# Designing a minibinder against a CopG domain

The target is the ribbon-helix-helix protein CopG domain-containing protein from candidate division MSBL1.

Target sequence: MCSKSTFSLSDRDKDEIESLVKAGHFTSKSDVVKTAFRILKERHPEYRTDIAVEMFKDGKVSLGRAAEIAGMSRESFKEVLGERGVKREIEPRKGSEERIEKTVE

Starting binder, the first template: SIGEIDLENLSENSLKLLFRILLRVVRELRREAREGDAEAREQAAIIIAVMREIASRLGFSEEEFDKINFN

Computed backbone of the complex, before any changes:
């Protein structure tokens, strides 16, 4: 009865996570998050684009930052956005017709 | 900013996408760990720790998280 909340999984997994933090490999959960993204990038770089597109749609990153997250040029990332039907306004640039917001929803 | 992703500022859709992708990664790592890859076992623990944080921000209880099948 000592701990009713756990099945077999919790004791083992907790020890491993706590060991990683206590051993000094990670000083905070933020460091753990950074490491997780490095692992994700190494194993499945194609997900960088999906992540970048979603963050751009949320308005949390600029076009340039989203392209950097996706690991591609701004121009290539703009093509990806078009292929996926993302219609977010792009920051104005010199040249061209300024802002064409519109189809925004 | 120092170029890090801040989970606290991510939308629900972004958190759900990350969770789904990380779940796939951890299942791959757990399979490799069963085949004897000790690095994969350590990496899986790292990914699971992040998934627990994401699940908490999505409103999952710890009990709900504990039911997730990582194999």
């Amino acid at each position: 009865m000592c701990s009713k909340s756990t099945f077999s999984l919790s004791d083992r997994d907790k020890d491993e996570i706590e060991s990683l933090v206590k051993a000094g490999h990670f000083t905070s959960k933020s460091d753990v998050v950074k490491t997780a993204f490095r692992i994700l990038k190494e194993r499945h770089p194609e997900y960088r684009t999906d992540i970048a597109v979603e963050m751009f749609k949320d308005g949390k990153v600029s076009l340039g930052r989203a392209a950097e997250i996706a690991g591609m040029s701004r121009e290539s990332f703009k093509e990806v956005l078009g292929e996926r039907g993302v219609k977010r306004e792009i920051e104005p640039r010199k040249g061209s017709e300024e802002r064409i917001e519109k189809t925004v929803e | 900013s120092i170029g890090e992703i801040d989970l606290e500022n991510l939308s629900e859709n972004s958190l759900k996408l990350l969770f789904r992708i990380l779940l796939r990664v951890v299942r791959e790592l757990r399979r490799e760990a069963r085949e004897g890859d000790a690095e994969a076992r350590e990496q899986a623990a790292i990914i699971i720790a992040v998934m627990r944080e994401i699940a908490s921000r999505l409103g999952f209880s710890e009990e709900e998280f504990d039911k997730i099948n990582f194999n």

Every structure and every binding outcome below is computed by a structure prediction model; none is measured in the laboratory.

## Trial 1: E28Q and I47H

Consequence of E28Q and I47H, in helices 1 and 2 of the binder: much weaker predicted binding. The template stays. In it, binder E28 forms a salt bridge with target R43 and hydrogen-bonds to target H44, while binder I47 packs against target A36 and I39. The model places neither new side chain with confidence. A likely reason is chemical: Q28 is neutral and cannot pair with R43 by charge, and H47 is more polar than the isoleucine it replaces in a greasy spot.

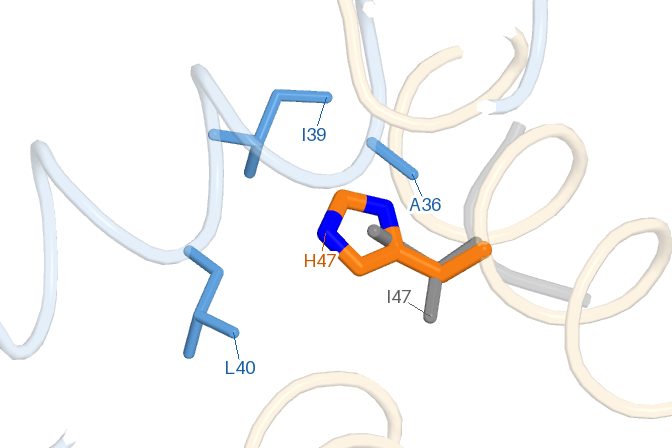
Close-up of I47H laid onto the earlier design's pose, with the old side chain gray, the new one orange and target residues A36, I39 and L40 blue. Here and below, any dashes link polar atoms that lie close in one sampled model; some don't hold up in repeat predictions, and the text doesn't count them.

## Trial 2: E4K, L10R, L29F and E42D

When these four mutations are introduced into the template, predicted binding to the target declines sharply, so none is kept. E4 and L10 sit in the binder's leading loop, L29 in helix 1 and E42 in helix 2. Before the change, L10 packs on target M55 and L29 on target R43, while E4 and E42 make only faint contact. Afterwards the model offers no trustworthy placement. L10R probably hurts, since it sets a charge where a nonpolar side chain meets methionine, but the four cannot be separated.

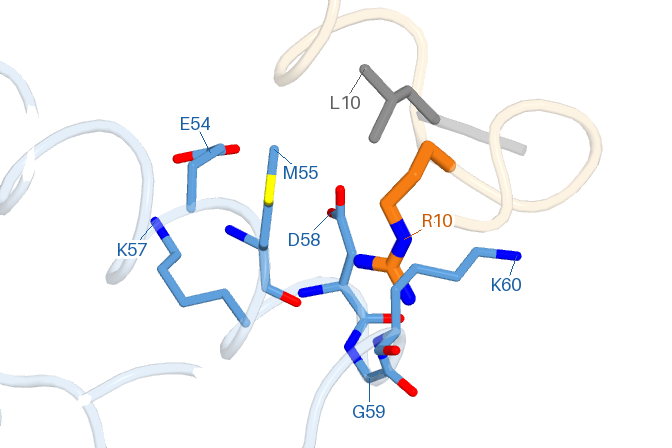
Close-up of L10R laid onto the earlier design's pose, near target residues E54, M55 and D58.

## Trial 3: S14D, V25I, R41E and N71S

The quadruple mutant should bind the target far less avidly than the template, which is retained. In the template, S14 in helix 1 hydrogen-bonds to target D58, and R41 in helix 2 pairs with target E16, though it also lies near the like-charged R12. V25 touches its neighbors lightly, and N71 has no lasting contact. The new interface is not confidently modelled. Charge offers a plausible reason: D14 brings a negative group toward D58, and E41 does the same toward E16.

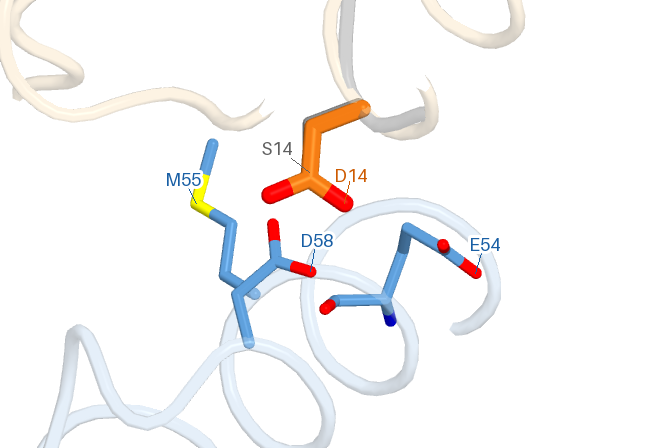
Close-up of S14D laid onto the earlier design's pose, near target residues E54, M55 and D58.

## Trial 4: S14H and R41N

S14H and R41N together make predicted binding weaker, and the template is unchanged. H14 gives up the hydrogen bond to target D58 and packs on target M55 instead. N41 reaches nothing steadily, so the salt bridge to target E16 is gone. The binder also shifts: L17 gains target I51 but leaves D50, I5 leaves M55, and S11 loses its hydrogen bond to D58. The lost polar contacts may outweigh the new packing.

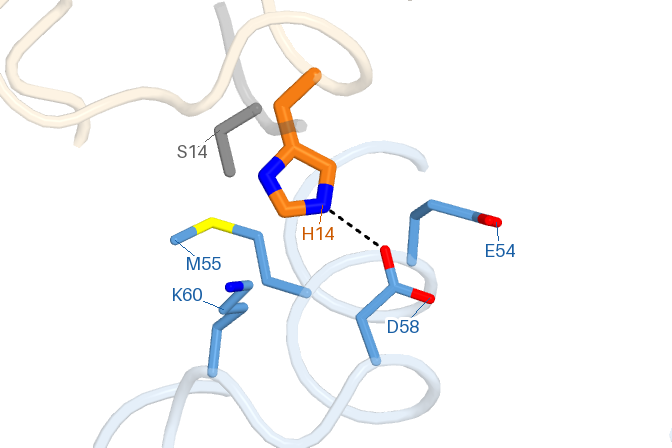
Close-up of S14H, near target residues E54, M55, D58 and K60.

## Trial 5: I2F and A49I

The outcome of I2F and A49I for engagement of the target is a predicted improvement, and both mutations enter the template. I2, in the leading loop, has no steady partner, and F2 only grazes target E68. A49, in helix 2, packs on target I17; the larger I49 covers I17 and V32 as well. That extra nonpolar contact is the likelier source of the gain, although the pair is never split. Nearby, target I51 passes from binder L18 to L17.

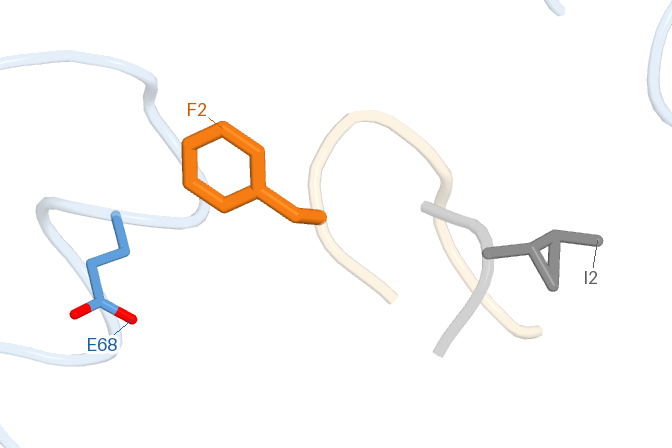
Close-up of I2F with the old binder laid onto the new pose, near target residue E68.

## Trial 6: E4F and L18F

The predicted binding of the E4F, L18F variant underperforms the template, so both mutations are dropped. F18, in helix 1, still packs on target F37 and adds I51. F4, in the loop, makes only light contact with target S30, K34 and M55. Elsewhere, I46 comes away from target I39 and E42 from target L20. The aromatic at position 18 gains contact, so the local picture does not clearly account for the decline.

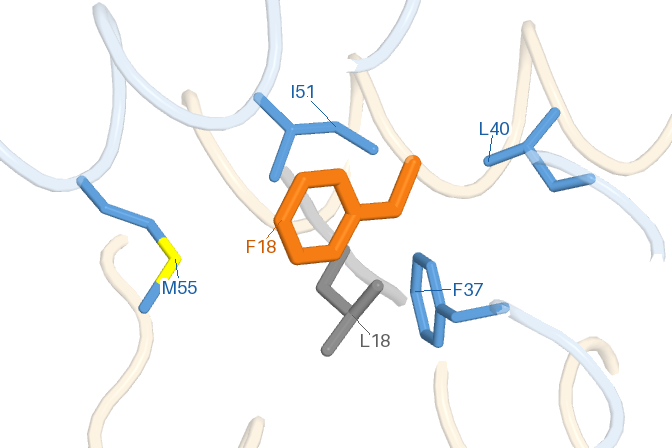
Close-up of L18F, near target residues F37, L40, I51 and M55.

## Trial 7: F2M, S11L, E32S and I47V

Consequence of F2M, S11L, E32S and I47V: much weaker predicted binding, and the template stands. Here S11 hydrogen-bonds to target D58 and packs on K60, E32 forms a salt bridge with target R43, and I47 packs on A36 and I39. F2 merely brushes E68. No replacement is placed confidently. L11 and S32 cannot supply the polar and charged partnerships they replace, which is a reasonable explanation, but four simultaneous mutations leave the blame shared.

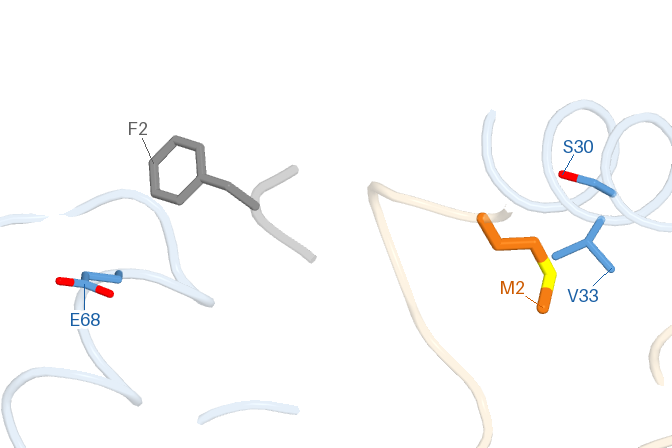
Close-up of F2M laid onto the earlier design's pose, near target residues S30, V33 and E68.

## Trial 8: L10I and L22A

When L10I and L22A are introduced into the template, predicted binding to the target declines, and neither is carried forward. In the loop, L10 packs on target M55, whereas I10 makes only loose contact with M55 and I51. In helix 1, A22 still meets target L40, as L22 does, but with a smaller side chain. V25 and I47 newly reach L40. Thinner nonpolar contact at positions 10 and 22 may explain the loss.

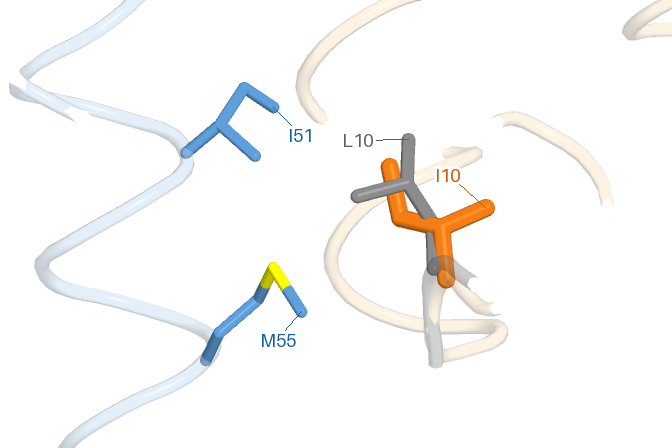
Close-up of L10I, near target residues I51 and M55.

## Trial 9: F2W and N69H

The F2W, N69H mutant should bind the target less avidly than the template, which therefore keeps F2 and N69. Yet W2 makes many contacts: it packs on target L40, K41, R48, I51 and I69 and hydrogen-bonds to the backbone of I69. H69, near the binder's end, packs on target T6, where N69 holds nothing steadily. These contacts do not explain the result. More contact does not guarantee a better prediction.

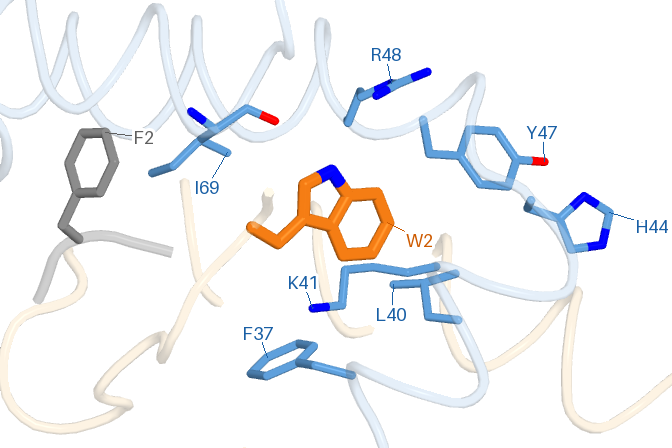
Close-up of F2W with the old binder laid onto the new pose, near target residues L40, K41, R48 and I69.

## Trial 10: I21H and Q43K

I21H and Q43K together make predicted binding stronger, and both join the template. I21, in helix 1, packs on target H44. H21 instead packs on target Y47 and I51 and hydrogen-bonds to D50. In helix 2, K43 packs on target I39 just as Q43 does, while I46 lets go of I39. The polar, aromatic histidine plausibly suits this mixed patch, though K43 may contribute too.

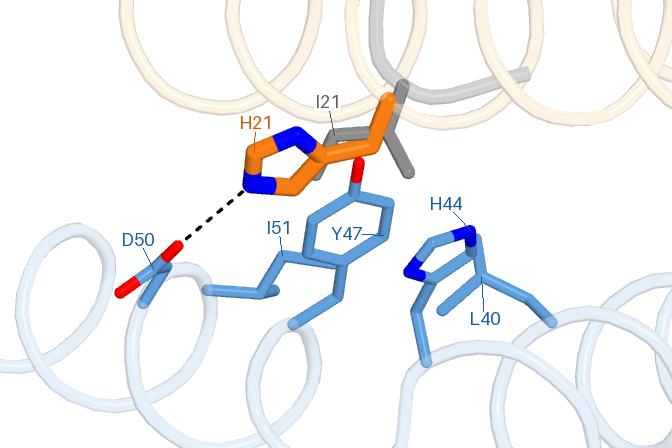
Close-up of I21H, near target residues H44, Y47, D50 and I51.

## Trial 11: R30K, E32R, R41K and K43G

The outcome of R30K, E32R, R41K and K43G for engagement of the target is a large predicted loss, and the template is untouched. In helix 1, R30 gives up a salt bridge with target D13, and K30 lies near the like-charged R12. E32 trades its salt bridge with target R43 for R32, positive against positive. In helix 2, K41 loses firm pairing with D13 and E16, and G43 scarcely meets I39. Lost charge pairing is the likely theme, with the whole binder shifting.

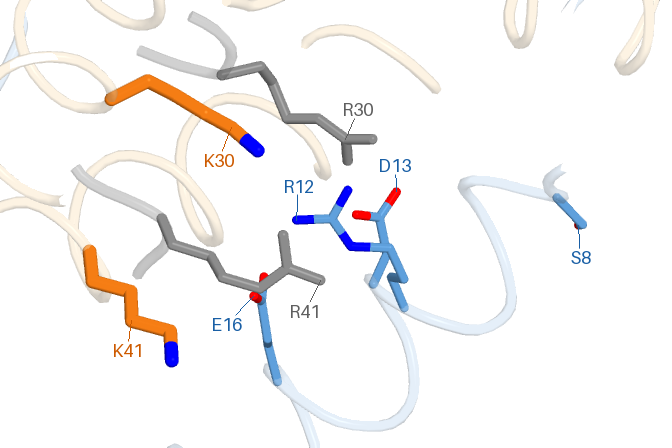
Close-up of R41K and R30K, near target residues R12, D13 and E16.

## Trial 12: N13S and K16P

The predicted binding of the N13S, K16P variant underperforms the template, so neither mutation is adopted. Both positions are in helix 1. N13 packs on target E54, while S13 hydrogen-bonds to target D58. Position 16 has no steady contact before or after. At a distance, F2 loses F37, L40 and R48, though I5 gains I51. Proline tends to disrupt helices, so K16P may disturb the binder itself.

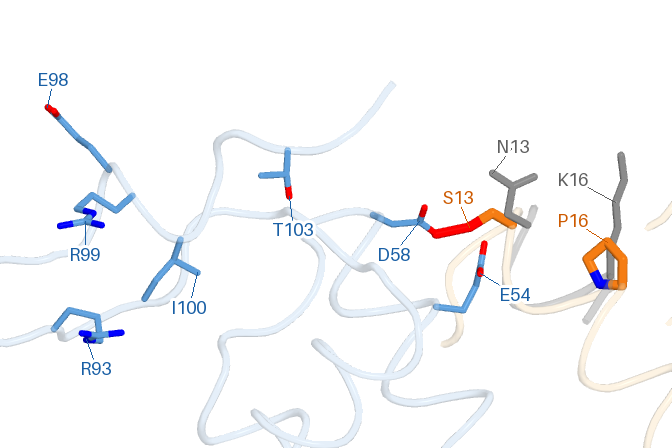
Close-up of N13S and K16P, near target residues E54, D58, E98 and R99.

## Trial 13: L7W and R52E

Consequence of L7W and R52E: weakened predicted binding, with the template retained. W7, in the loop, keeps target V33 and adds F37. E52, in helix 2, loses the faint touch that R52 has on target L9, and I5 no longer packs on I69. The larger aromatic gains a neighbor without an overall benefit, and the contacts give no clear reason.

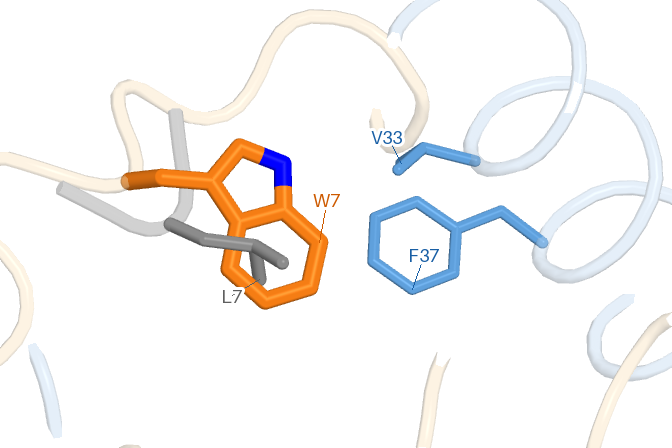
Close-up of L7W, near target residues V33 and F37.

## Trial 14: K16L, L17Y, R20N and I49L

When K16L, L17Y, R20N and I49L are introduced into the template, predicted binding to the target declines sharply, and all four are discarded. Y17 keeps L17's contacts with target D50, I51 and E54. L49 keeps I17 and V32 and adds V21. Positions 16 and 20 remain without steady partners. What disappears is H21's hydrogen bond to D50 and S11's packing on D58. Those losses may matter, but they hardly account for so large a drop.

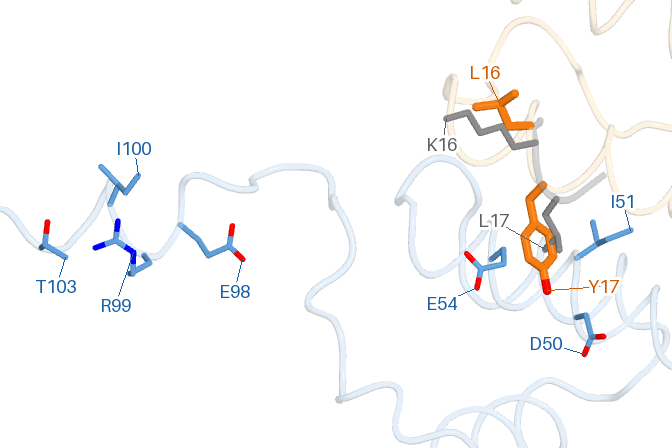
Close-up of L17Y and K16L, near target residues D50, I51, E54 and R99.

## Trial 15: G3E, S14V, R41A and E42A

The G3E, S14V, R41A, E42A mutant should bind the target more avidly than the template, and all four mutations are carried forward. E3, in the loop, packs on target K34 and forms a salt bridge with K41. V14, in helix 1, gives up the hydrogen bond to D58 and packs on E54 and M55. In helix 2, A41 loses both the salt bridges to D13 and E16 and the nearby like charge of R12; A42 makes no steady contact. E3's new charge pairing is a plausible benefit, but no trial isolates it.

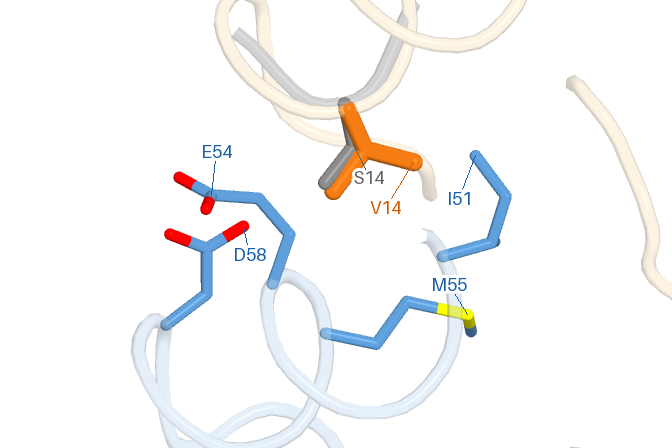
Close-up of S14V, near target residues I51, E54, M55 and D58.

## Trial 16: E4R and V50I

E4R and V50I together make predicted binding weaker, so the template keeps E4 and V50. E4 forms a salt bridge with target K34; R4 has no steady contact. In helix 2, I50 holds V33 and A36 but leaves V32. The pose shifts, and F2 loses L40, K41 and R48, despite new contacts from N13, V14 and L18. Replacing a negative charge beside K34 with a positive one is a likely cost.

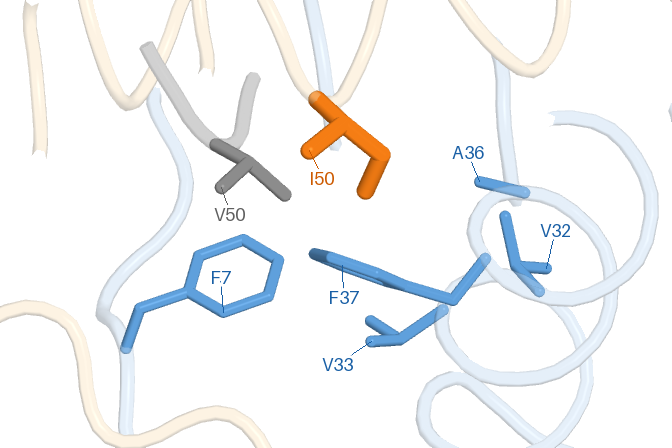
Close-up of V50I, near target residues V32, V33 and A36.

## Trial 17: E4L and L10F

The outcome of E4L and L10F for engagement of the target is a predicted loss, and neither mutation is kept. L4 grazes target F37 and M55 but cannot form E4's salt bridge with K34. F10 touches M55 only lightly, where L10 packs on it. As the pose shifts, E3 loses its salt bridge with K41, L7 loses V33, and F2 loses L40. Weaker charge pairing in the loop is a likely contributor.

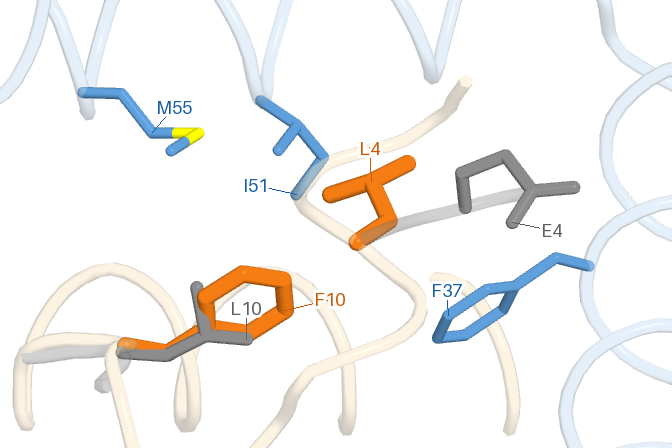
Close-up of E4L and L10F with the old binder laid onto the new pose, near target residues F37, I51 and M55.

## The final design

The best design is the template set in trial 15, and its predicted binding is far stronger than the starting binder's.

Final binder: SFEEIDLENLSENVLKLLFRHLLRVVRELRREAREGDAEAAAKAAIIIIVMREIASRLGFSEEEFDKINFN

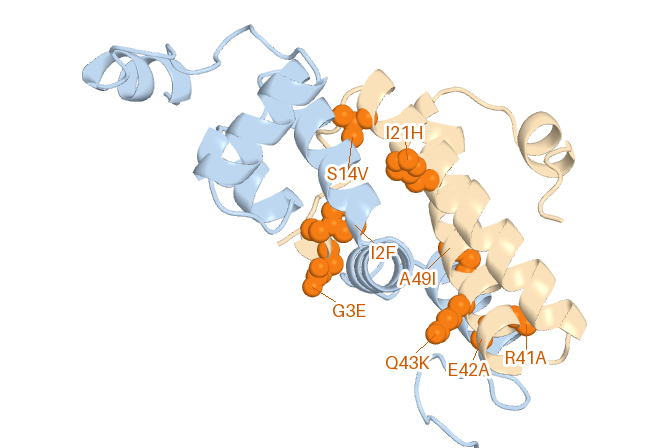
The whole final complex, with the target pale blue, the binder pale orange and the side chains that differ from the start shown as orange spheres.

## What this target wants from a binder

The predictions favor a binder that joins nonpolar packing to well-placed negative charge. In the loop, E3 and E4 pair with target K41 and K34; every replacement tried at position 4 accompanies a loss. F2 and L10 add nonpolar contact, and their tested substitutes do no better.

In helix 1, E28 and E32 answer target R43, so keep them acidic. H21 suits the patch of Y47, D50 and I51, and V14 suits E54 and M55. In helix 2, I47, I49 and V50 cover A36, I39, I17, V32 and V33, and call for branched nonpolar side chains, though not interchangeable ones.

Avoid positive charge at positions 4 and 32, polar groups at 10 and 47, and proline at 16. At position 41, alanine appears only in an improved set, while E, N and K appear only in losing ones. Most of these lessons come from mutations tested together, so they are leads to test singly, not settled rules.